Designing a nanobody against DnaJ

The target is the molecular chaperone DnaJ from Betaproteobacteria, possibly a single domain of it.

Target sequence: MRKIVALTITLFLFAALHANSDELNSGKGVGFKTVDDALAFLKTKASVTFTVTKPDGWIIANDSAPFTIWSFTPEGHYAYPAVVKRELKQNEKGEVSIEMTALCQAQKEPCDRLIKEFQDMNNKARKNVQDNLNK

Starting nanobody, numbered sequentially rather than by an antibody scheme: QVQLVESGGGLVQAGGSLRLSCVVSGSISFVSIMGWYRQAPGKQRELVAAILPNGSTFYVDSVKGRFTISKDNAKKTVYLQMNSLKPEDTADYFCNLLLDPPGSRNVWGQGTQVTVSS

Co-folded model of the target and the binder:
């Protein structure tokens, strides 16, 4: 029995608690061998639309079926080429989680940094802010 | 930098309706997903609804059929229409970007309080 499993499930709702960057950057969860292959496939998928962020130039593929966001690093990014796949899931209790996987073809340290930055950002979206000061 | 100002909250009886607004200023991120979140006392902030740049929407099960997220790109405003309100909907409501890549300079607004009395 896993009392830590309850805590693990909570953290898994917004990030893979027990996954390290190597597991998140396996490519198997993304489903493609290369970033270019992922992008090429998504361009053929009817449920996918693309946007480009400004000023940084990320390519964002928004999939409505299932609700999934693919974030492609722009040329010149420290972790280029890479894609981070984030799928929204809702469990039986109605709790929303983000299942994140990545495919990063840069060096290990830049890739680890990219994945950490996404994990941190996902956690901040969930974090409780108890502040009595108006900001 | 993106700034977010929520409004439209208040006290309402169960079964009532409210419409929340979120005005987005600064660099516009309508190429990103916008979301409404809520935070009840003693709980973590949770996603309630999201809207893709193409207009597709996502809702948590507890609000499906009662809440509608929408946006007006010209006004840089995201809305949450809340119908058939229940006491368990009582919370501070916040809008923000959802699933933006790192380097986005989004911050949380002050939120808008919704109190549903039984």
């Amino acid at each position: 029995m896993r009392k830590i499993v309850a805590l693990t499930i909570t953290l898994f709702l917004f990030a893979a608690l027990h996954a390290n960057s190597d597991e998140l950057n396996s490519g198997k969860g993304v489903g493609f061998k290369t970033v270019d292959d992922a992008l090429a496939f998504l361009k053929t998928k009817a449920s996918v639309t693309f946007t480009v962020t400004k000023p940084d130039g990320w390519i964002i593929a928004n999939d409505s079926a299932p609700f999934t966001i693919w974030s492609f690093t722009p040329e010149g990014h420290y972790a280029y080429p890479a894609v981070v796949k984030r799928e929204l899931k809702q469990n039986e209790k109605g709790e929303v989680s983000i299942e994140m996987t990545a495919l990063c073809q840069a060096q290990k340290e830049p890739c680890d940094r990219l994945i950490k930055e996404f994990q941190d950002m996902n956690n901040k979206a969930r974090k409780n802010v108890q502040d009595n000061l108006n900001k | 930098q993106v700034q977010l100002v929520e409004s439209g909250g208040g006290l309402v009886q169960a079964g009532g309706s409210l419409r929340l607004s979120c005005v987005v200023s600064g660099s516009i991120s309508f190429v990103s997903i916008m979301g409404w979140y809520r935070q009840a006392p003693g709980k973590q902030r949770e996603l309630v609804a999201a809207i893709l740049p193409n207009g597709s929407t996502f809702y948590v099960d507890s609000v499906k059929g009662r809440f509608t997220i929408s946006k007006d790109n010209a006004k840089k405003t995201v809305y949450l229409q809340m119908n058939s309100l229940k006491p368990e909907d009582t919370a501070d409501y916040f809008c923000n970007l959802l699933l933006d890549p790192p380097g986005s300079r989004n911050v949380w607004g002050q939120g808008t309080q919704v109190t549903v009395s039984s």

Every structure and outcome here is a computational prediction, and nothing has been measured in an assay.

Q: The binder's Pro101, in CDR3, rests against the target's Trp58 and Ile60. Is the substitution P101Y likely to strengthen binding?

A: Yes, the predicted gain is large, and this variant becomes the parent, the design that later rounds build on. Tyr101 lies against the target's Thr53, Asp56 and Trp58 and hydrogen-bonds to Asp56. A broad ring with a polar tip plausibly suits this mixed surface, though neighbouring contacts also rearrange.

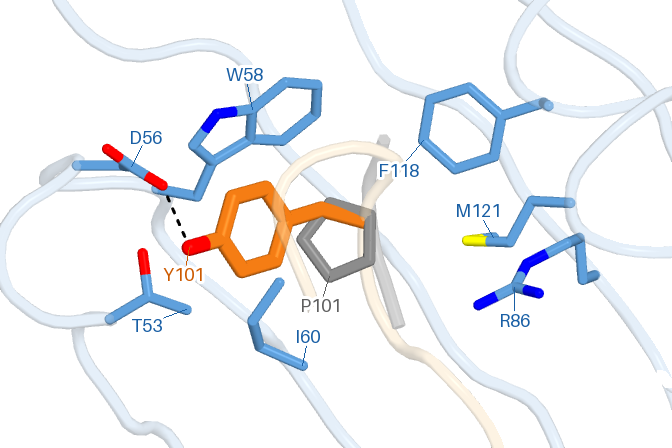
P101Y, with the old side chain in gray, the new one in orange and target residues including Thr53, Asp56 and Trp58 in blue. These views use one predicted model apiece and draw its polar contacts as dashes; the discussion ignores those that don't recur across predictions.

Q: Y101L replaces that tyrosine, while G103Y enlarges a CDR3 glycine that grazes the target's Asp56. Is predicted binding up, down or flat?

A: Far down, so the parent stays. No reliable pose emerges, leaving no contacts to explain the drop.

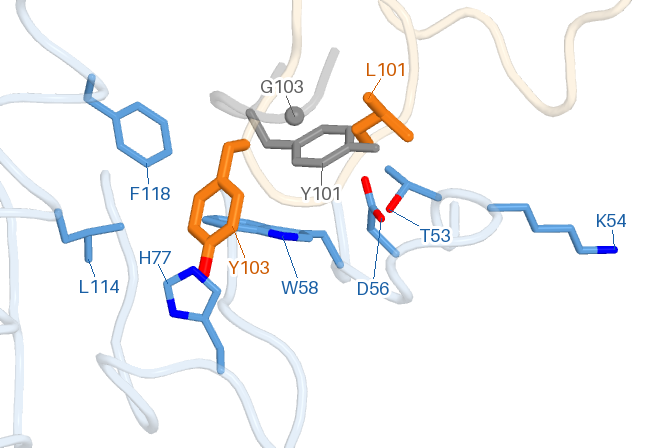
Y101L and G103Y, overlaid on the parent's pose near the target's Thr53, Asp56 and Trp58.

Q: The binder's Leu52, in CDR2, touches the target's Asn62, Ser64 and Phe67. Its Asp100, in CDR3, touches target Ile60 and makes a backbone hydrogen bond to Ser71. Which way do L52Y and D100Y shift predicted affinity?

A: Sharply downward, and neither is kept. Tyr52 hydrogen-bonds to the target backbone at Asp63 and Thr68, and Tyr100 to target Asn62. These added bonds don't explain the result, though fitting in two large rings may carry a cost.

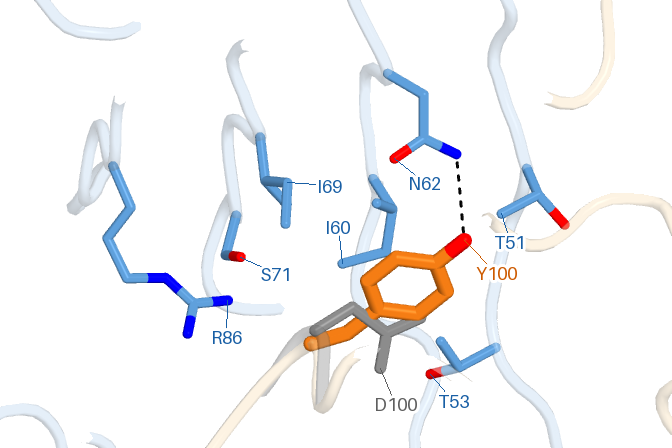
D100Y among the target's Ile60, Asn62, Ile69, Ser71 and Arg86.

Q: L52F and D100I put purely hydrophobic side chains at those same two sites. Is this variant predicted to be a stronger binder than the parent, or a weaker one?

A: A much weaker one, so the parent stands. The pose shifts, Phe52 lacks leucine's contact with target Ser64, and Ile100 only skims the target's Arg86, Phe118 and Met121. Shape may matter more here than hydrophobicity.

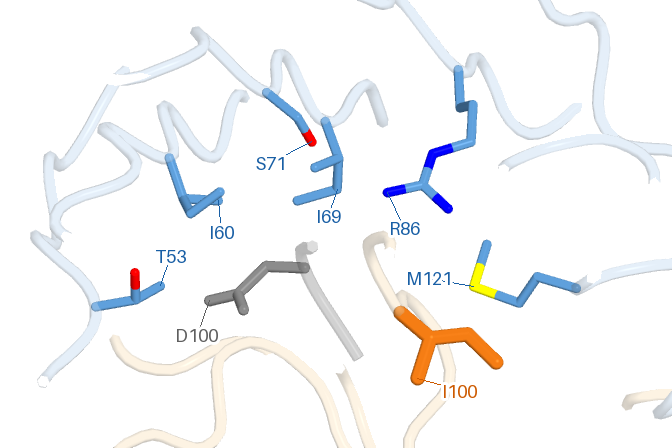
D100I near the target's Ile60, Ser71, Arg86 and Met121.

Q: The binder's Ile33, in CDR1, meets the target's Asn62, Phe67 and Ile69, while its Phe58, in CDR2, meets Phe67 and Val96. In the model, do I33L and F58Y tighten or loosen the complex?

A: They loosen it greatly and are dropped. Both substitutions look conservative, yet the binder can no longer be placed with confidence, so the cause stays unclear.

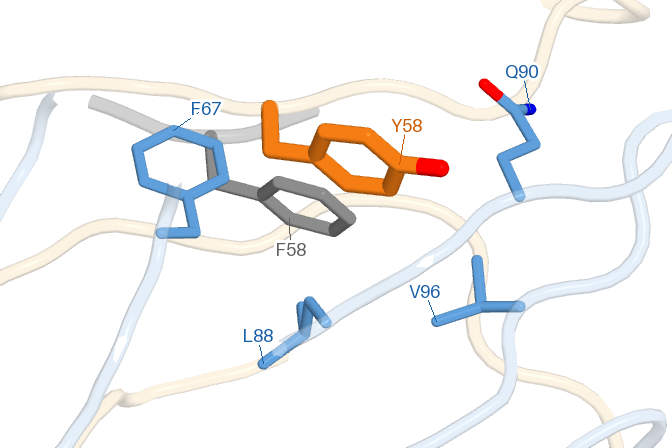
F58Y beside the target's Phe67, Leu88, Gln90 and Val96.

Q: The binder's Val31, in CDR1, sits on target Thr51, and its Thr57, in CDR2, brushes target Phe67. Could you tell me whether a variant with V31A and T57V loses or gains affinity?

A: It loses predicted affinity and is set aside. Both new residues touch what their predecessors did, so the contacts offer no explanation.

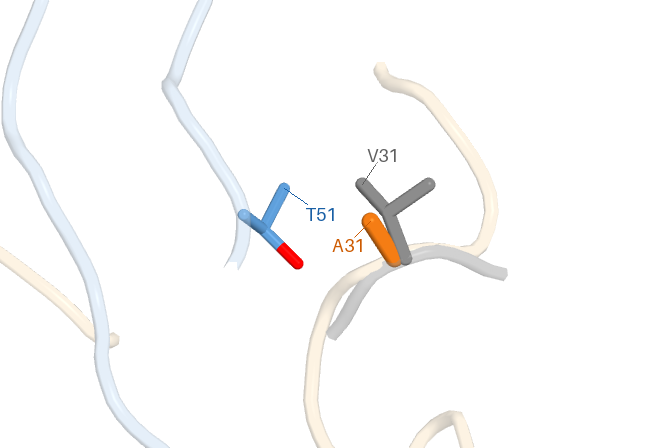
V31A next to the target's Thr51.

Q: The binder's Leu98, in CDR3, leans on the target's Leu88. Is L98E likely to strengthen binding?

A: No, it is predicted to weaken binding severely, so Leu98 stays. There is no trustworthy pose to inspect, but a charged group probably pays heavily for giving up water beside a hydrophobic side chain.

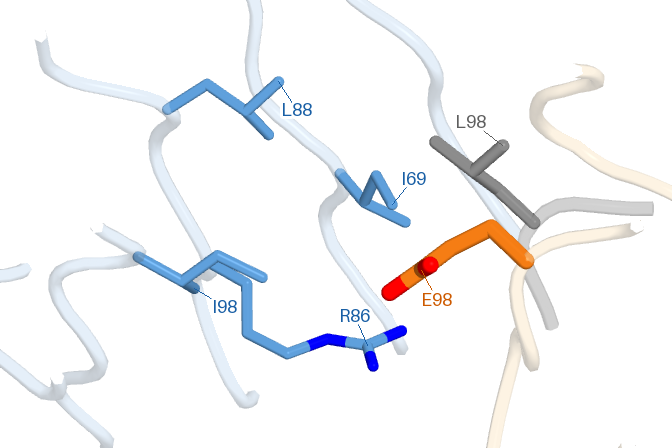
L98E with the target's Ile69, Arg86, Leu88 and Ile98.

Q: In CDR1, Val31 contacts target Thr51, while Ser32 has no consistent partner. After V31G and S32N, is predicted binding up, down or flat?

A: Up, and both substitutions join Tyr101 in the new parent. Gly31 only grazes the target's Thr51 and Asn62, and Asn32 finds no steady contact. The interface doesn't explain the gain, although a change in the loop's preferred shape might.

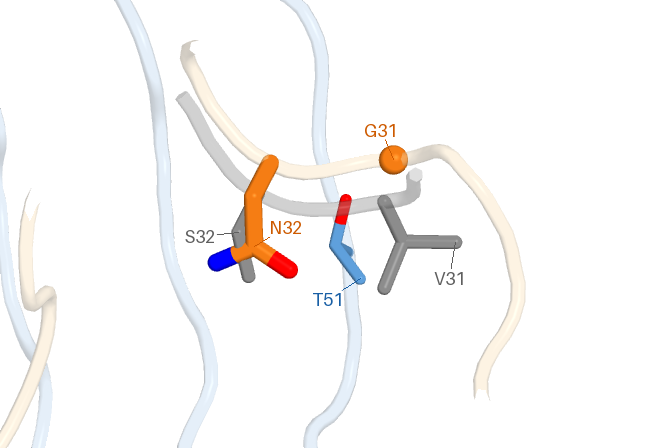
V31G and S32N near the target's Thr51.

Q: The binder's Ile33 lies against the target's Asn62, Phe67 and Ile69, and its Tyr101 against Thr53, Asp56 and Trp58. In which direction do I33P and Y101P move predicted affinity?

A: Upward, making this the parent even though it undoes the first round. In a shifted pose, Pro33 touches the target's Asn62 and Ile69, and Pro101 reaches Thr53, Trp58, Ile60 and Phe118. The binder's Asn32 now hydrogen-bonds to target Thr51. Pro33 may stiffen CDR1 into an arrangement that suits proline at 101 better than the starting one did, but this round doesn't separate the two substitutions.

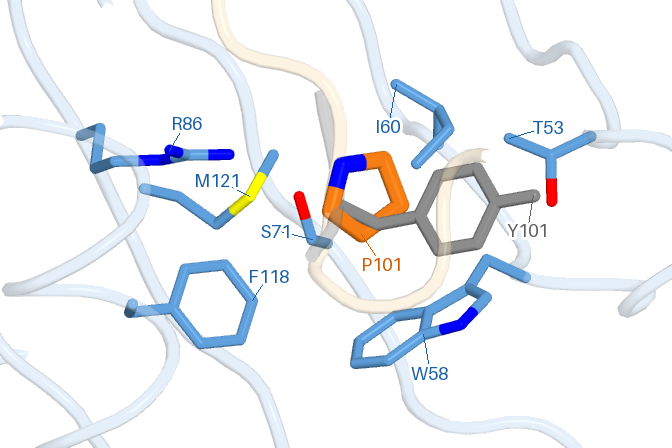
Y101P among the target's Thr53, Trp58, Ile60 and Phe118.

Q: The binder's Leu52 still covers the target's Asn62, Ser64 and Phe67, and its Asp100 now makes a backbone hydrogen bond to Arg86. Do L52N and D100L give a stronger or weaker predicted binder?

A: A weaker one, and the parent is retained. Leu100 keeps the backbone bond. Asn52 touches target Phe67 and bonds to the backbone of Asp63, but leaves Asn62 and Ser64. The new bond may not repay the lost packing.

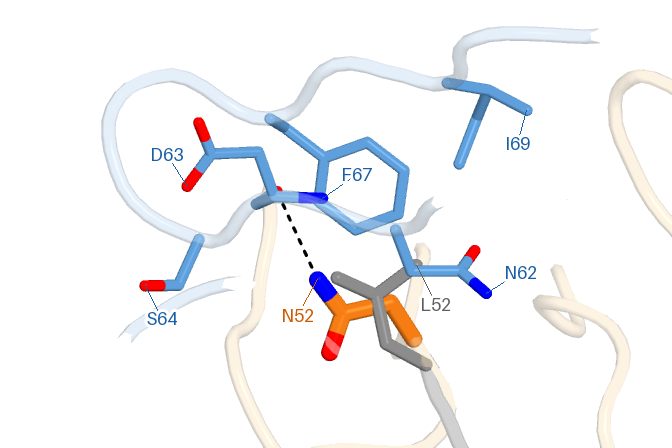
L52N beside the target's Asn62, Asp63, Ser64 and Phe67.

Q: L52V alone shortens that same CDR2 leucine by one carbon. Does it tighten or loosen the modelled complex?

A: It loosens it considerably, so Leu52 stays. Val52 holds the target's Asn62 and Phe67 but misses Ser64, and distant contacts with target Val96 and Phe118 slip too. Leucine's reach may help seat the whole binder.

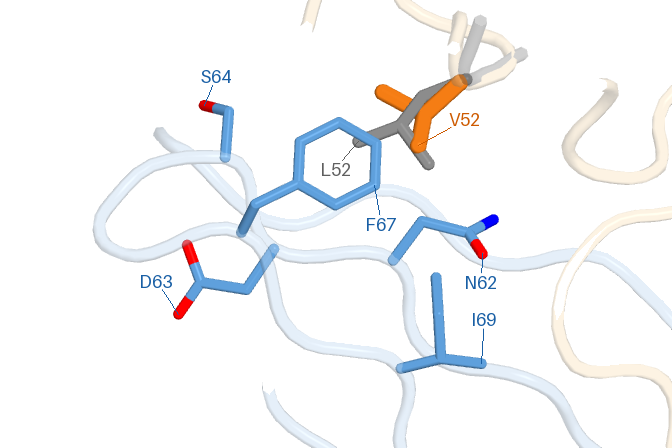
L52V facing the target's Asn62, Ser64 and Phe67.

Q: The binder's Gly31 skims target Thr51, while its Pro53, in CDR2, presses on Thr51 and Asn62. Does a variant with G31V and P53S lose or gain affinity?

A: It loses predicted affinity and isn't carried forward. Val31 still only skims the target. Ser53 trades proline's packing for a hydrogen bond to target Thr49, and the binder's Asn32 lets go of Thr51, which may be a poor exchange.

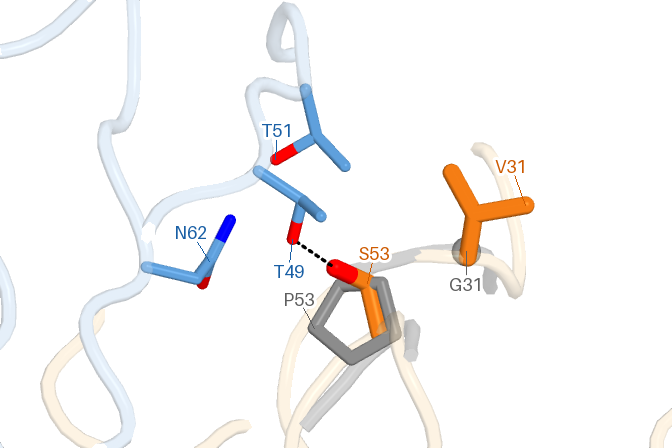
P53S and G31V near the target's Thr49, Thr51 and Asn62.

Q: G31V and N32S restore two starting CDR1 residues, replacing the glycine that grazes target Thr51 and the asparagine that bonds to it. Is predicted binding up, down or flat?

A: Roughly flat, and the parent is unchanged. Val31 makes only light contact and Ser32 has no steady partner, so the Thr51 bond seems dispensable here. Since G31V also appears in the previous round, P53S looks the likelier cause of that loss.

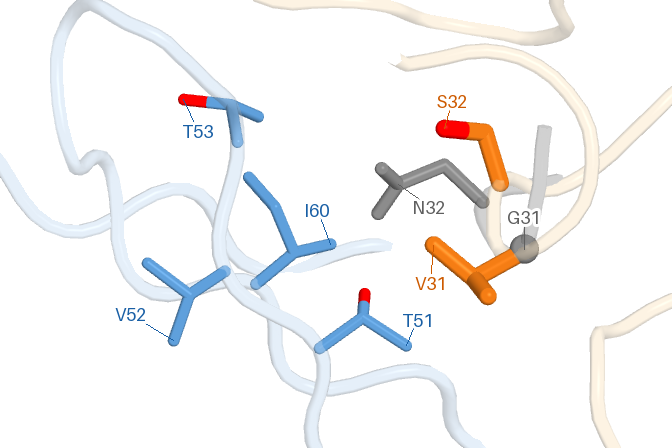
N32S and G31V by the target's Thr51, Val52, Thr53 and Ile60.

Q: The binder's Ala50, in CDR2, touches target Phe67. Its Leu99, in CDR3, nestles among the target's Ile69, Arg86, Leu88 and Ile98, with a backbone hydrogen bond to Arg86. Are A50G and L99W likely to strengthen binding?

A: No, predicted binding is far weaker, and both are discarded. Gly50 loses its contact. Trp99 additionally reaches the target's Phe67 and Thr68, but the pose shifts and its backbone bond disappears. Tryptophan is probably too bulky for this site.

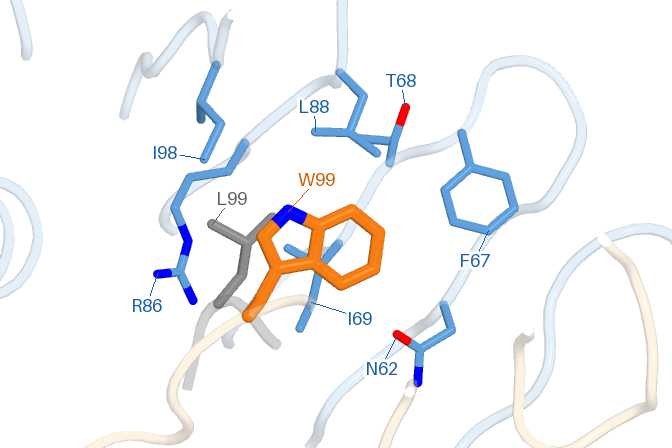
L99W among the target's Phe67, Ile69, Arg86, Leu88 and Ile98.

Q: In CDR2, Leu52 spans the target's Asn62, Ser64 and Phe67, and Tyr59 makes a backbone hydrogen bond to target Gln90. Which way do L52V and Y59F shift predicted affinity?

A: Steeply downward, so the parent holds. Phe59 keeps the backbone bond, while Val52 again misses target Ser64. Given its effect alone, L52V could well account for the drop.

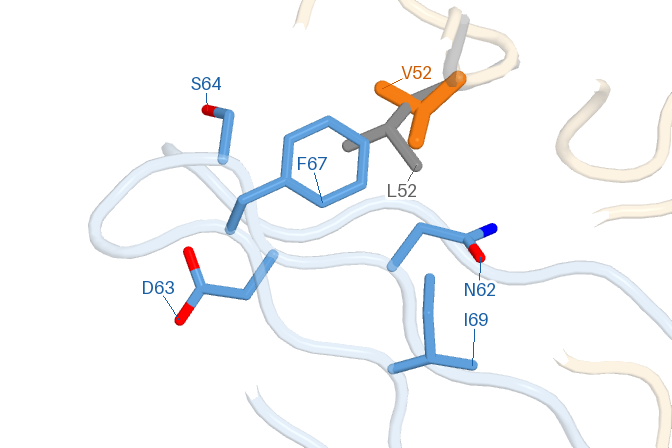
L52V alongside the target's Asn62, Asp63, Ser64 and Phe67.

The best design overall is the parent from the ninth round. It differs from the start by V31G, S32N and I33P, has a confidently modelled interface, and is predicted to bind far better.

Its sequence: QVQLVESGGGLVQAGGSLRLSCVVSGSISFGNPMGWYRQAPGKQRELVAAILPNGSTFYVDSVKGRFTISKDNAKKTVYLQMNSLKPEDTADYFCNLLLDPPGSRNVWGQGTQVTVSS

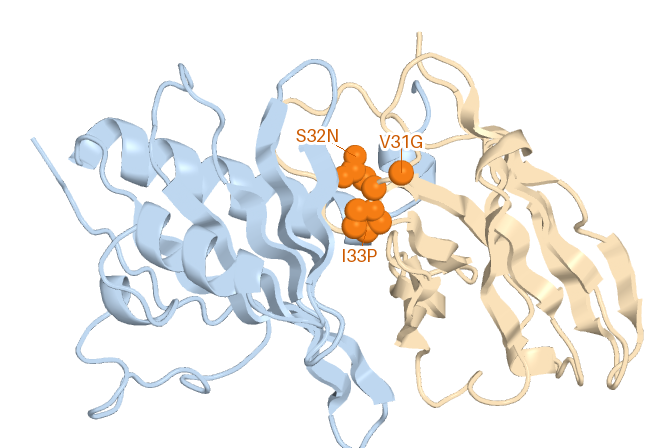
The whole final complex, with the target in pale blue, the binder in pale orange and the V31G, S32N and I33P sites as orange spheres.

So what does this target want? The predictions favor snug, mostly hydrophobic packing on its strands and neighbouring loops. In the binder's CDR2, that means leucine at 52 across the target's Asn62, Ser64 and Phe67, supported by Pro53 and Phe58. In CDR3, it means leucines at 98 and 99 on the patch around target Phe67, Ile69 and Leu88, with backbone hydrogen bonds to Arg86. The binder's Pro101 and Pro102 cover target Trp58 and Phe118, while framework residues meet the target's Gln90 and its helix around Ala125 to Val129.

Other preferences depend on context. At binder position 101, tyrosine is favored with the starting CDR1, yet the best design pairs proline there with Pro33. Gly31 and Asn32 help as a pair when introduced, but matter little once those two prolines are in place.

The predictions argue against shortening Leu52 or putting a negative charge at 98. Less certainly, because the evidence comes from paired substitutions, they also disfavor aromatic or polar residues at 52, extra bulk at 99, and replacing Pro53, Phe58 or Asp100. Added hydrogen bonds alone are a poor guide to predicted affinity on this surface.